Computed Interface Changes in a Minibinder Against a Bacillales DUF86 Domain-Containing Protein

The most distinctive feature of this site is a phenylalanine near the start of the target's chain, a large aromatic side chain on a helix that offers a binder something greasy to cover. The target is a DUF86 domain-containing protein from Bacillales, and the binder is a 74-residue minibinder. Every structure and every outcome below is computed, not measured, and any of the predicted effects on binding may prove mistaken.

Target sequence: MFLSQIFNSINISVQEKVVAELLEMNHKTKEFGLTLTPDQVQNMVAVRNKVLHDYGRVELGIEVTKELMEVFCTSPYINADNYASTLNELHEIFYYLRNETQDQIGDFKLIQIMKDSFDNECAGSLDLLKSKLEGFAEDVRREALLRESLFEGDE
Starting binder sequence, the first current lead: MKKRRKKVDSEDLKELIEILREVLSRVSGDDQEIYLTIGNNRMRFKNRQELVEYLKSMDDIDLLIDVIVELLQQ

A model of the two together, with the target as the first chain:
């Protein structure tokens, strides 16, 4: 009881700090005409937290969120009307993809793969992106299984 | 990135570990795998107990608080 009251106060302060840190990314993204409001940032953090909860993950730091904001703000398919909603879906897609590729690919590389596919073969379609990346993840898993059989489970 | 403190009270560590156990019981089953990511470092734990033992062995009160707070946000 006493300790939960202390941590509730700390939790509120940390939430405010995370939101403020992400709002500072607007300085970078506004050069492309793209910014997020405080409410949009709060919602994006809630999406991140739910996805991490669903996958049983504890991730210290918001570097993935910052990287998604920075990398995708340069897409010709993103504008002020769809930036926030696209970022929310990209969080779901990213963590799904990291899980389905079994953590074999670094976060920066995964985000670049997502961006390249989004801008090129998907032409800005999130539905196509989900489909293409699901196939990519299946290929990664298949290649990992082949590697194991060839090397007898390297220790 | 928090600055590490050298002053660690064993009673404070015990209390924080018990808070961690309580918070973890809210978010995962006893046998559920848990991943901890710190920057570029990713660690897999077979269950809640392995994560607790790892954090206990690190003797790092700032890290322990950071993990508890992150779990509370989820």
């Amino acid at each position: 009881m006493f300790l939960s009251q202390i941590f509730n106060s700390i939790n509120i302060s940390v939430q405010e700090k995370v939101v403020a840190e992400l709002l500072e990314m607007n300085h970078k993204t506004k050069e492309f005409g793209l910014t997020l409001t405080p409410d949009q940032v709060q919602n994006m953090v809630a999406v991140r937290n739910k996805v991490l909860h669903d996958y049983g993950r504890v991730e210290l730091g918001i570097e993935v969120t910052k990287e998604l904001m920075e990398v995708f703000c340069t897409s010709p398919y993103i504008n002020a009307d769809n930036y926030a909603s696209t970022l929310n879906e990209l969080h779901e897609i990213f963590y799904y993809l990291r899980n389905e590729t079994q953590d074999q690919i670094g976060d920066f590389k995964l985000i670049q793969i997502m961006k390249d596919s989004f801008d090129n073969e998907c032409a800005g379609s999130l539905d196509l992106l989900k489909s293409k990346l699901e196939g990519f993840a299946e290929d990664v898993r298949r290649e990992a299984l082949l590697r194991e059989s060839l090397f007898e489970g390297d220790e | 990135m928090k600055k590490r403190r050298k002053k660690v009270d064993s009673e404070d560590l015990k209390e924080l570990i018990e808070i961690l156990r309580e918070v973890l019981s809210r978010v995962s089953g006893d046998d559920q795998e848990i991943y901890l990511t710190i920057g570029n470092n990713r660690m897999r734990f077979k269950n809640r107990q392995e994560l607790v033992e790892y954090l206990k062995s690190m003797d790092d009160i700032d890290l322990l608080i950071d993990v508890i707070v992150e779990l509370l946000q989820q």

The phenylalanine is target Phe7, which shares its helix with Leu3, Ile10 and Val14. Beside it runs a target strand, Arg57 to Leu60, and further off lie the charged residues Arg98, Asp103 and Asp107. In the starting model, binder helices 2 and 4 cover Phe7, binder strand 1 pairs with the target strand, and binder Arg42 on strand 2 faces the charged group.

1. The first design carries Gln32Arg/Glu70Gln. Gln32, in the loop before strand 1, makes only slight contact with target Gly56. Glu70, on helix 4, forms a salt bridge with target Arg48 and packs against Val58, Glu59 and Leu60. My guess is that Gln32Arg/Glu70Gln strengthens binding, and the design becomes the current lead. In the model, the Arg32 side chain hydrogen-bonds to the backbone of Asp54, while Gln70 hydrogen-bonds to Asn49 and still packs on Val58 and Leu60. One possible reason is charge: the pair removes a negative group near target Glu59 and adds a positive one near Asp54. The two mutations are not separated.

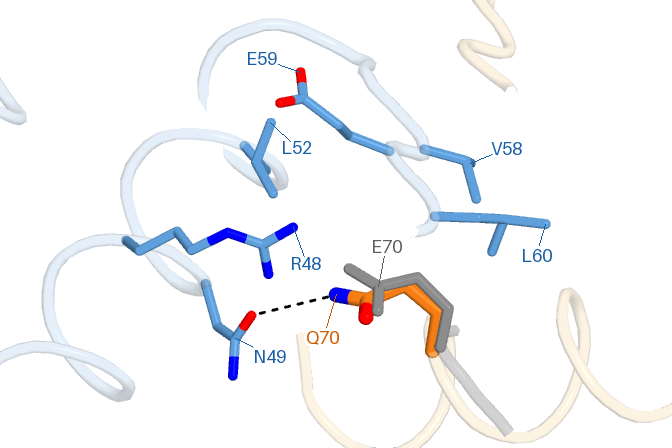
Close-up of Glu70Gln, with the old side chain in gray, the new one in orange and target residues Arg48, Asn49, Leu52, Val58, Glu59 and Leu60 in blue. Only one of the repeated predictions is pictured each time, with dashes for its possible hydrogen bonds; the description keeps to bonds found in a majority of the models.

2. The next design carries Tyr35His. Tyr35 sits on strand 1, where its backbone pairs with target Gly56 and Val58 and its side chain packs on Arg57. Entry — Tyr35His, binder against the target: predicted to be about level with the current lead, which stays in place. His35 keeps the same pairing and the same packing on Arg57, which probably explains the small effect.

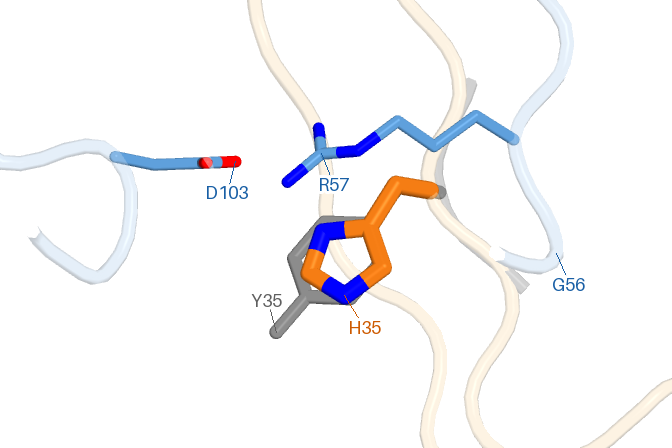
Close-up of Tyr35His with target residues Gly56, Arg57 and Asp103.

3. This design combines Glu15Gly/Arg32His/Leu72Val/Gln73Leu. Glu15, on helix 2, packs on target Leu3; Arg32 hydrogen-bonds to the backbone of Asp54; Leu72, on helix 4, lightly touches Phe7 and Asn11; and Gln73 hydrogen-bonds to Asn11 and packs on Gln15. The variant is thought to leave this binder less able to bind the target, so the lead is kept. Gly15 hardly reaches Leu3, His32 has no steady contact, and Leu73 packs on Gln15 without the hydrogen bond to Asn11. Val72 does pack on Phe7. Lost polar contacts may contribute, but four mutations arrive together and none can be singled out.

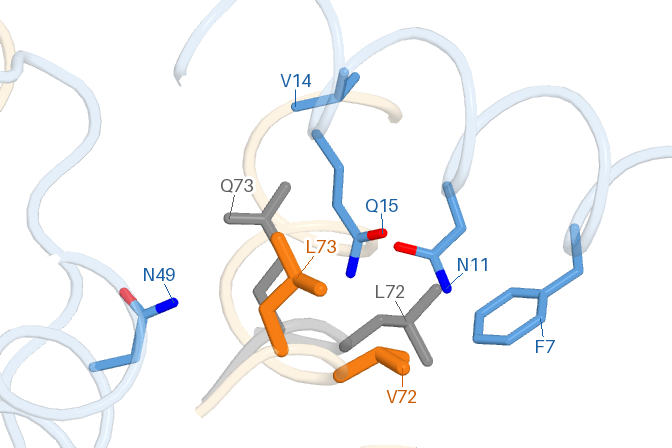
Close-up of Gln73Leu and Leu72Val with target residues Phe7, Asn11, Val14, Gln15 and Asn49.

4. Here the mutations are Glu15Ser/Glu33Trp/Tyr35Ile/Leu36Glu. Glu15 packs on target Leu3, and loop residue Glu33 grazes Gly56. On strand 1, Tyr35 pairs with Gly56 and Val58 and packs on Arg57, while Leu36 packs on Val58. Together these mutations appear detrimental to predicted binding, and the lead does not change. Ser15 loses its contact, Trp33 finds only light ones, and Ile35 keeps pairing with Val58 but not Gly56. Glu36 packs on Leu60 instead of Val58, and neighboring Thr37 loses its pairing with Val58 and Leu60. A charged Glu36 against a greasy strand face may be part of the cause, though the combination hides each share.

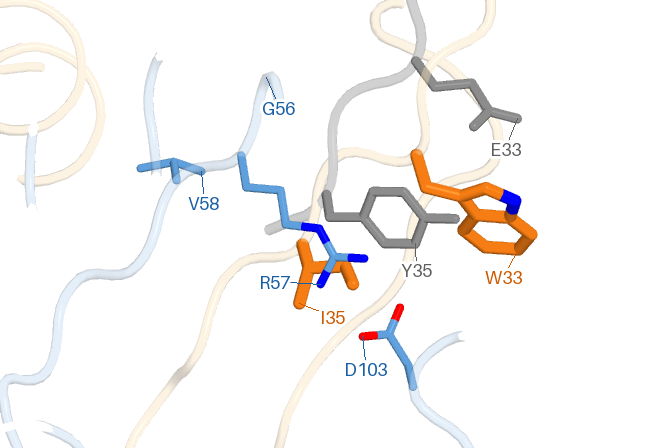
Close-up of Tyr35Ile and Glu33Trp with target residues Gly56, Arg57, Val58 and Asp103.

5. This design carries Leu16Phe/Glu33Gln/Leu36Phe/Arg42Tyr. Leu16, on helix 2, packs on target Phe7; Glu33 grazes Gly56; Leu36 packs on Val58; and Arg42 forms salt bridges with Asp103 and Asp107 while lying near Arg57 and Arg98. log: mut=Leu16Phe/Glu33Gln/Leu36Phe/Arg42Tyr vs ref=the current lead -> predicted much worse. The lead remains. Phe16 reaches Leu3 as well as Phe7, and Phe36 reaches Leu60 as well as Val58, so greasy contact is not what is missing. Tyr42 hydrogen-bonds to Arg98 and Asp107 but carries no positive charge to answer the two aspartates, a plausible though unisolated cause.

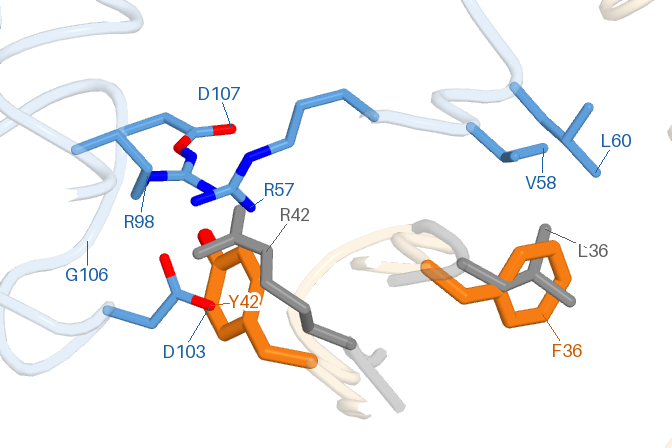
Close-up of Arg42Tyr and Leu36Phe with target residues Arg57, Val58, Leu60, Arg98, Asp103, Gly106 and Asp107.

6. The mutations are Ile68Lys/Gln74Ala. Ile68, on helix 4, packs on target Phe7. Gln74, at the chain's end, packs on Asn49 and Leu52, and its side chain hydrogen-bonds to the backbone of Arg57. Predicted affinity for the Ile68Lys/Gln74Ala variant goes down sharply, and the lead stands. The model does not place this variant reliably, so no new contacts can be read. A charged lysine is a poor match for Phe7, and alanine cannot replace glutamine's side-chain hydrogen bond; which matters more is unknown.

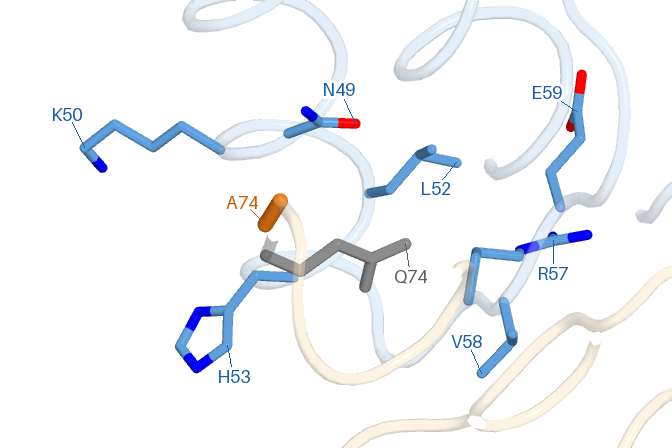
Close-up of Gln74Ala, laid onto the earlier design's pose, with target residues Asn49, Lys50, Leu52, His53, Arg57, Val58 and Glu59.

7. A single mutation follows, Arg32Lys, at the loop residue whose side chain hydrogen-bonds to the backbone of target Asp54. My guess is that Arg32Lys leaves binding about unchanged, and the lead is not replaced. Lys32 makes no steady contact in the model, so that hydrogen bond seems dispensable here. The positive charge near Asp54 is kept, which may be enough.

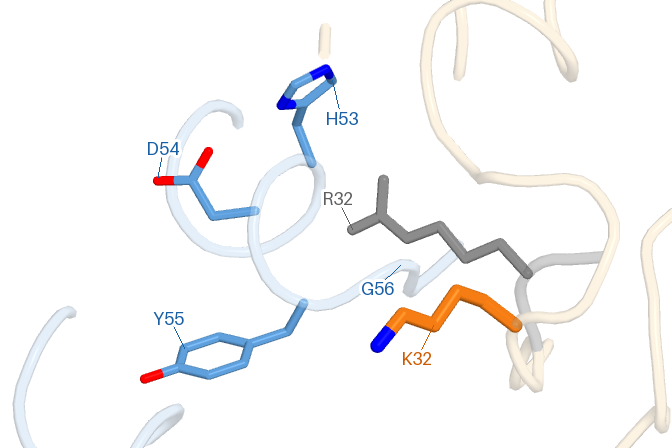
Close-up of Arg32Lys with target residues His53, Asp54, Tyr55 and Gly56.

8. This design pairs Arg42Leu/Gln73Arg. Arg42 forms salt bridges with target Asp103 and Asp107, and Gln73 hydrogen-bonds to Asn11 and packs on Gln15. Entry — Arg42Leu/Gln73Arg, binder against the target: a large predicted regression from the current lead, which is retained. No reliable placement emerges, so the new contacts are unknown. Leucine cannot form a salt bridge with either aspartate, a likely contributor, but the effect of Arg73 is not separated from it.

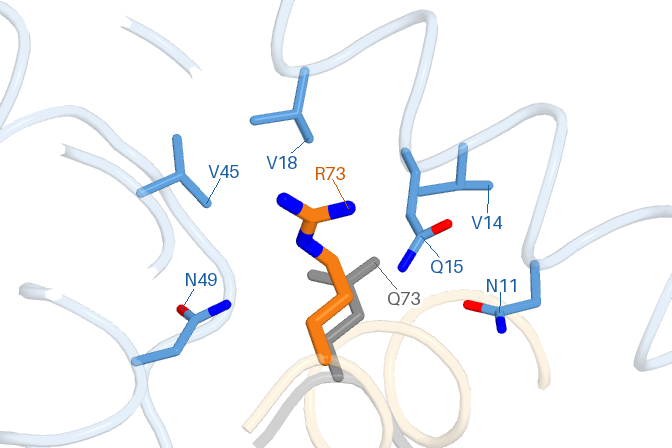
Close-up of Gln73Arg with target residues Asn11, Val14, Gln15, Val18, Val45 and Asn49.

9. Arg42Lys now tests the same strand 2 position alone. As before, Arg42 bridges target Asp103 and Asp107 and packs on Asp103 and Arg98. The Arg42Lys variant is thought to leave this binder less able to bind the target, and the lead holds. Lys42 keeps its salt bridge with Asp107 and its packing on Arg98 but loses Asp103. Positive charge alone therefore seems insufficient; arginine's larger charged group may suit this spot better.

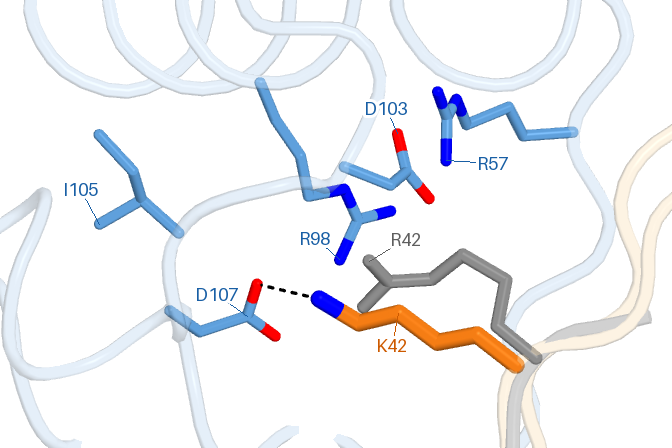
Close-up of Arg42Lys with target residues Arg57, Arg98, Asp103, Ile105 and Asp107.

10. Ser28Phe changes the loop after helix 2, where Ser28 has no steady contact with the target. Ser28Phe appears strongly beneficial to predicted binding, and the design becomes the current lead. Phe28 packs on target His53, Gly56, Arg57 and Val58. The likely reason is that a large aromatic side chain fills space the small serine leaves empty. Arg42 also shifts, giving up its Asp103 salt bridge for side-chain hydrogen bonds to the backbone of Asp103 and Ile105.

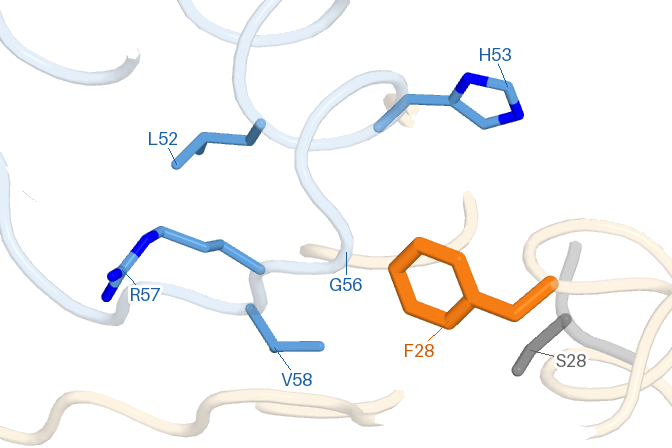
Close-up of Ser28Phe with target residues Leu52, His53, Gly56, Arg57 and Val58.

11. Two helix 4 mutations come together, Ile65Val/Val67Glu. Ile65 packs on target Phe7, and Val67 packs on Leu60. log: mut=Ile65Val/Val67Glu vs ref=the current lead -> predicted much worse. The lead is unchanged. The variant has no dependable pose, so its contacts cannot be described. Placing a charged glutamate against greasy Leu60 is the more obvious liability, but the smaller Val65 could also matter.

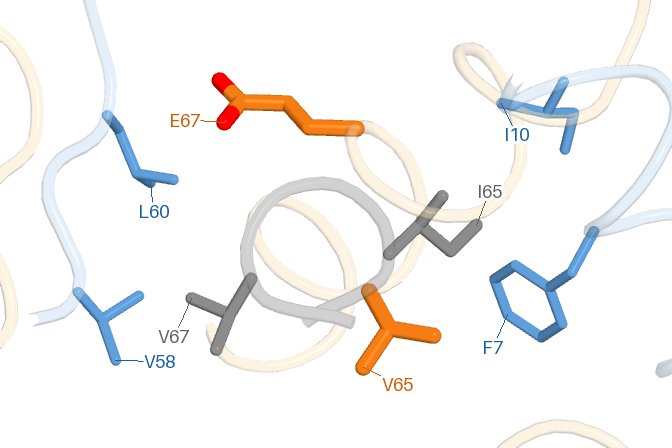
Close-up of Val67Glu and Ile65Val, laid onto the earlier design's pose, with target residues Phe7, Ile10, Val58 and Leu60.

12. Gln73Asn shortens a helix 4 side chain that hydrogen-bonds to target Asn11 and packs on Gln15. Predicted affinity for the Gln73Asn variant stays about the same, so the lead carries on. Asn73 makes both contacts again, consistent with its keeping the same polar group on a shorter side chain.

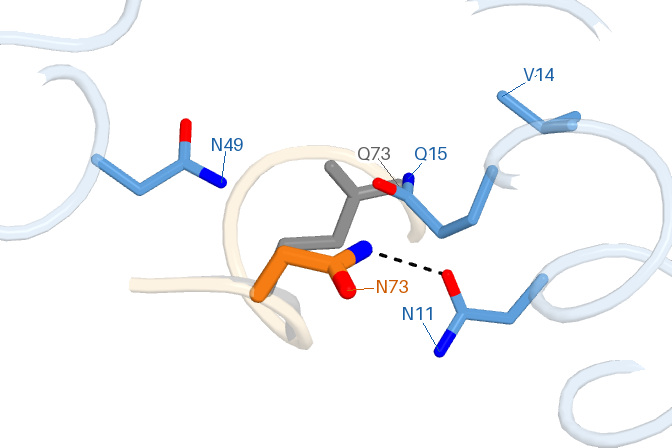
Close-up of Gln73Asn with target residues Asn11, Val14, Gln15 and Asn49.

13. This design carries Glu33Val/Thr37Ser. Glu33 grazes target Gly56, while Thr37, on strand 1, pairs through its backbone with Val58 and Leu60 and packs on Glu59. My guess is that Glu33Val/Thr37Ser leaves binding roughly unchanged, and the lead stays. Val33 still only grazes Gly56. Ser37 keeps the pairing and the packing and adds a hydrogen bond to Arg98, with no visible gain overall.

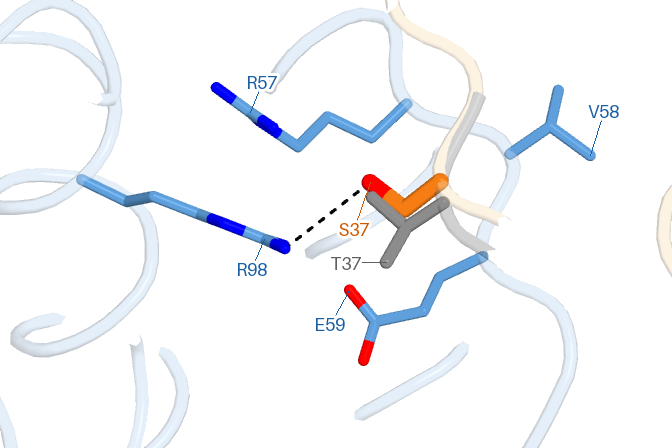
Close-up of Thr37Ser with target residues Arg57, Val58, Glu59 and Arg98.

14. The mutations are Arg32Met/Glu33Gln/Gln70Pro/Leu71Phe. Arg32 hydrogen-bonds to the backbone of target Asp54, Glu33 grazes Gly56, Gln70 hydrogen-bonds to Asn49 and packs on Val58 and Leu60, and Leu71 packs on Val58. Entry — Arg32Met/Glu33Gln/Gln70Pro/Leu71Phe, binder against the target: a predicted regression from the current lead, which is kept. Met32 and Gln33 touch the target only lightly, and Phe71 adds His53 to its packing. Pro70 has no polar side chain to replace glutamine's hydrogen bond, a possible but unisolated cause.

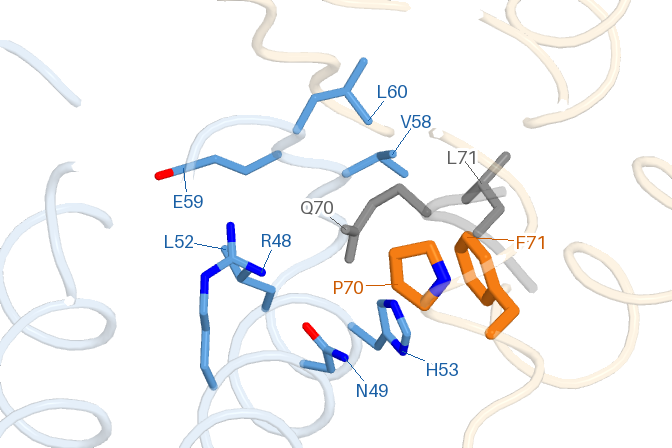
Close-up of Gln70Pro and Leu71Phe with target residues Arg48, Asn49, Leu52, His53, Val58, Glu59 and Leu60.

15. This design combines Arg32His/Glu33Asn/Ile34Leu/Gly39Ile. Arg32 hydrogen-bonds to the backbone of target Asp54; Glu33, Ile34 and Gly39 make only light contacts, the first two with Gly56 and the last with Leu60. The variant is thought to leave this binder less able to bind the target, and the lead remains. His32 and Asn33 merely graze Gly56, Leu34 packs on it, and Ile39 has no steady contact. These contacts do not single out a cause.

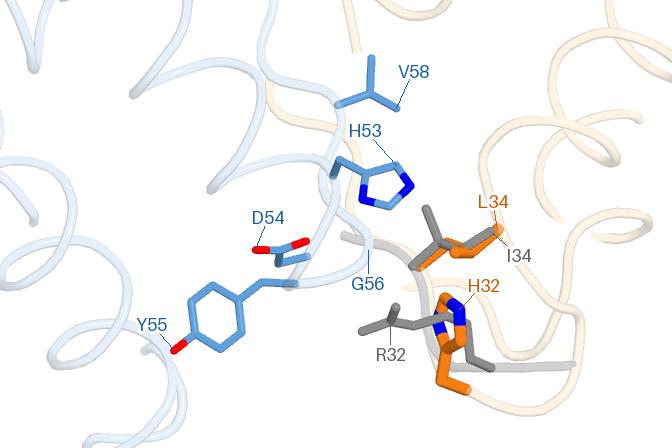
Close-up of Arg32His and Ile34Leu with target residues His53, Asp54, Tyr55, Gly56 and Val58.

16. The mutations are Tyr35His/Ile38Tyr/Val69Ile/Gln73Asn. Tyr35 pairs with target Gly56 and Val58 and packs on Arg57; Ile38, also on strand 1, packs on Leu60; Val69, on helix 4, packs on Phe7, Ile10 and Val14; and Gln73 hydrogen-bonds to Asn11. Together they appear beneficial to predicted binding, and this design becomes the current lead. His35 adds a hydrogen bond to Asp103, Tyr38 stays on Leu60, Ile69 also reaches Asn11, and Asn73 keeps its contacts. The larger, still greasy Ile69 may help, but the gain belongs to the set.

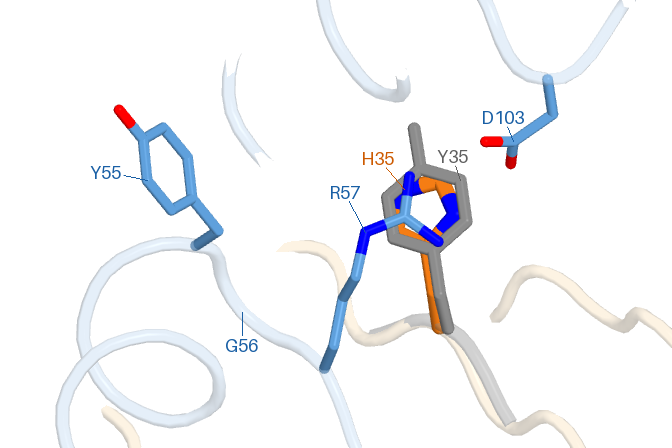
Close-up of Tyr35His with target residues Tyr55, Gly56, Arg57 and Asp103.

That last design is the overall best, predicted to bind far better than the start. It carries Ser28Phe, Gln32Arg, Tyr35His, Ile38Tyr, Val69Ile, Glu70Gln and Gln73Asn.

Final binder sequence: MKKRRKKVDSEDLKELIEILREVLSRVFGDDREIHLTYGNNRMRFKNRQELVEYLKSMDDIDLLIDVIIQLLNQ

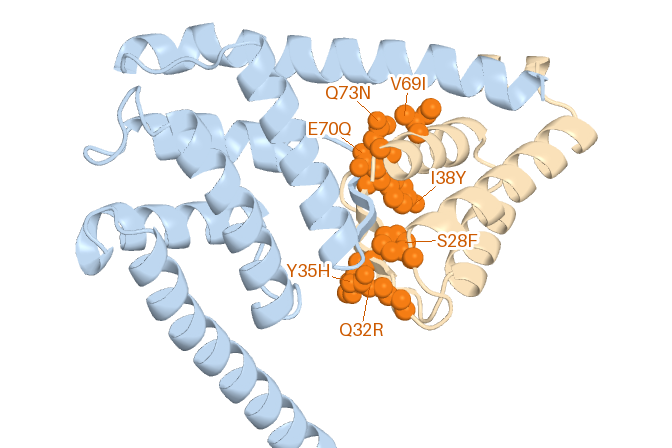
The whole final complex, with the target in pale blue, the binder in pale orange and the side chains that differ from the start as orange spheres.

What this target wants from a binder, as far as the predictions show, is a greasy helical face, a paired strand and one well-placed arginine. Binder positions 16, 19, 65, 68 and 69 gather around target Phe7 and favor greasy side chains; lysine at 68 appears only in a much weaker pair. Position 28 gives the clearest single lesson: a large aromatic there is predicted to help greatly. On strand 1, positions 35 and 37 pair with target residues 56 to 60, and their side chains can vary if that pairing survives, as with histidine at 35 or serine at 37. Positions 36, 38 and 67 face Val58 or Leu60 and suit greasy or aromatic residues, while glutamate at 36 or 67 occurs only in weaker combinations.

Position 42 favors arginine, since even lysine is predicted to cost binding. Position 70 seems to suit glutamine, though its gain came alongside Gln32Arg. At 73, glutamine and asparagine look interchangeable; at 32, so do arginine and lysine. The predictions favor avoiding charge against the greasy patches and loss of arginine at 42. They leave open the separate effects of mutations tried only in groups.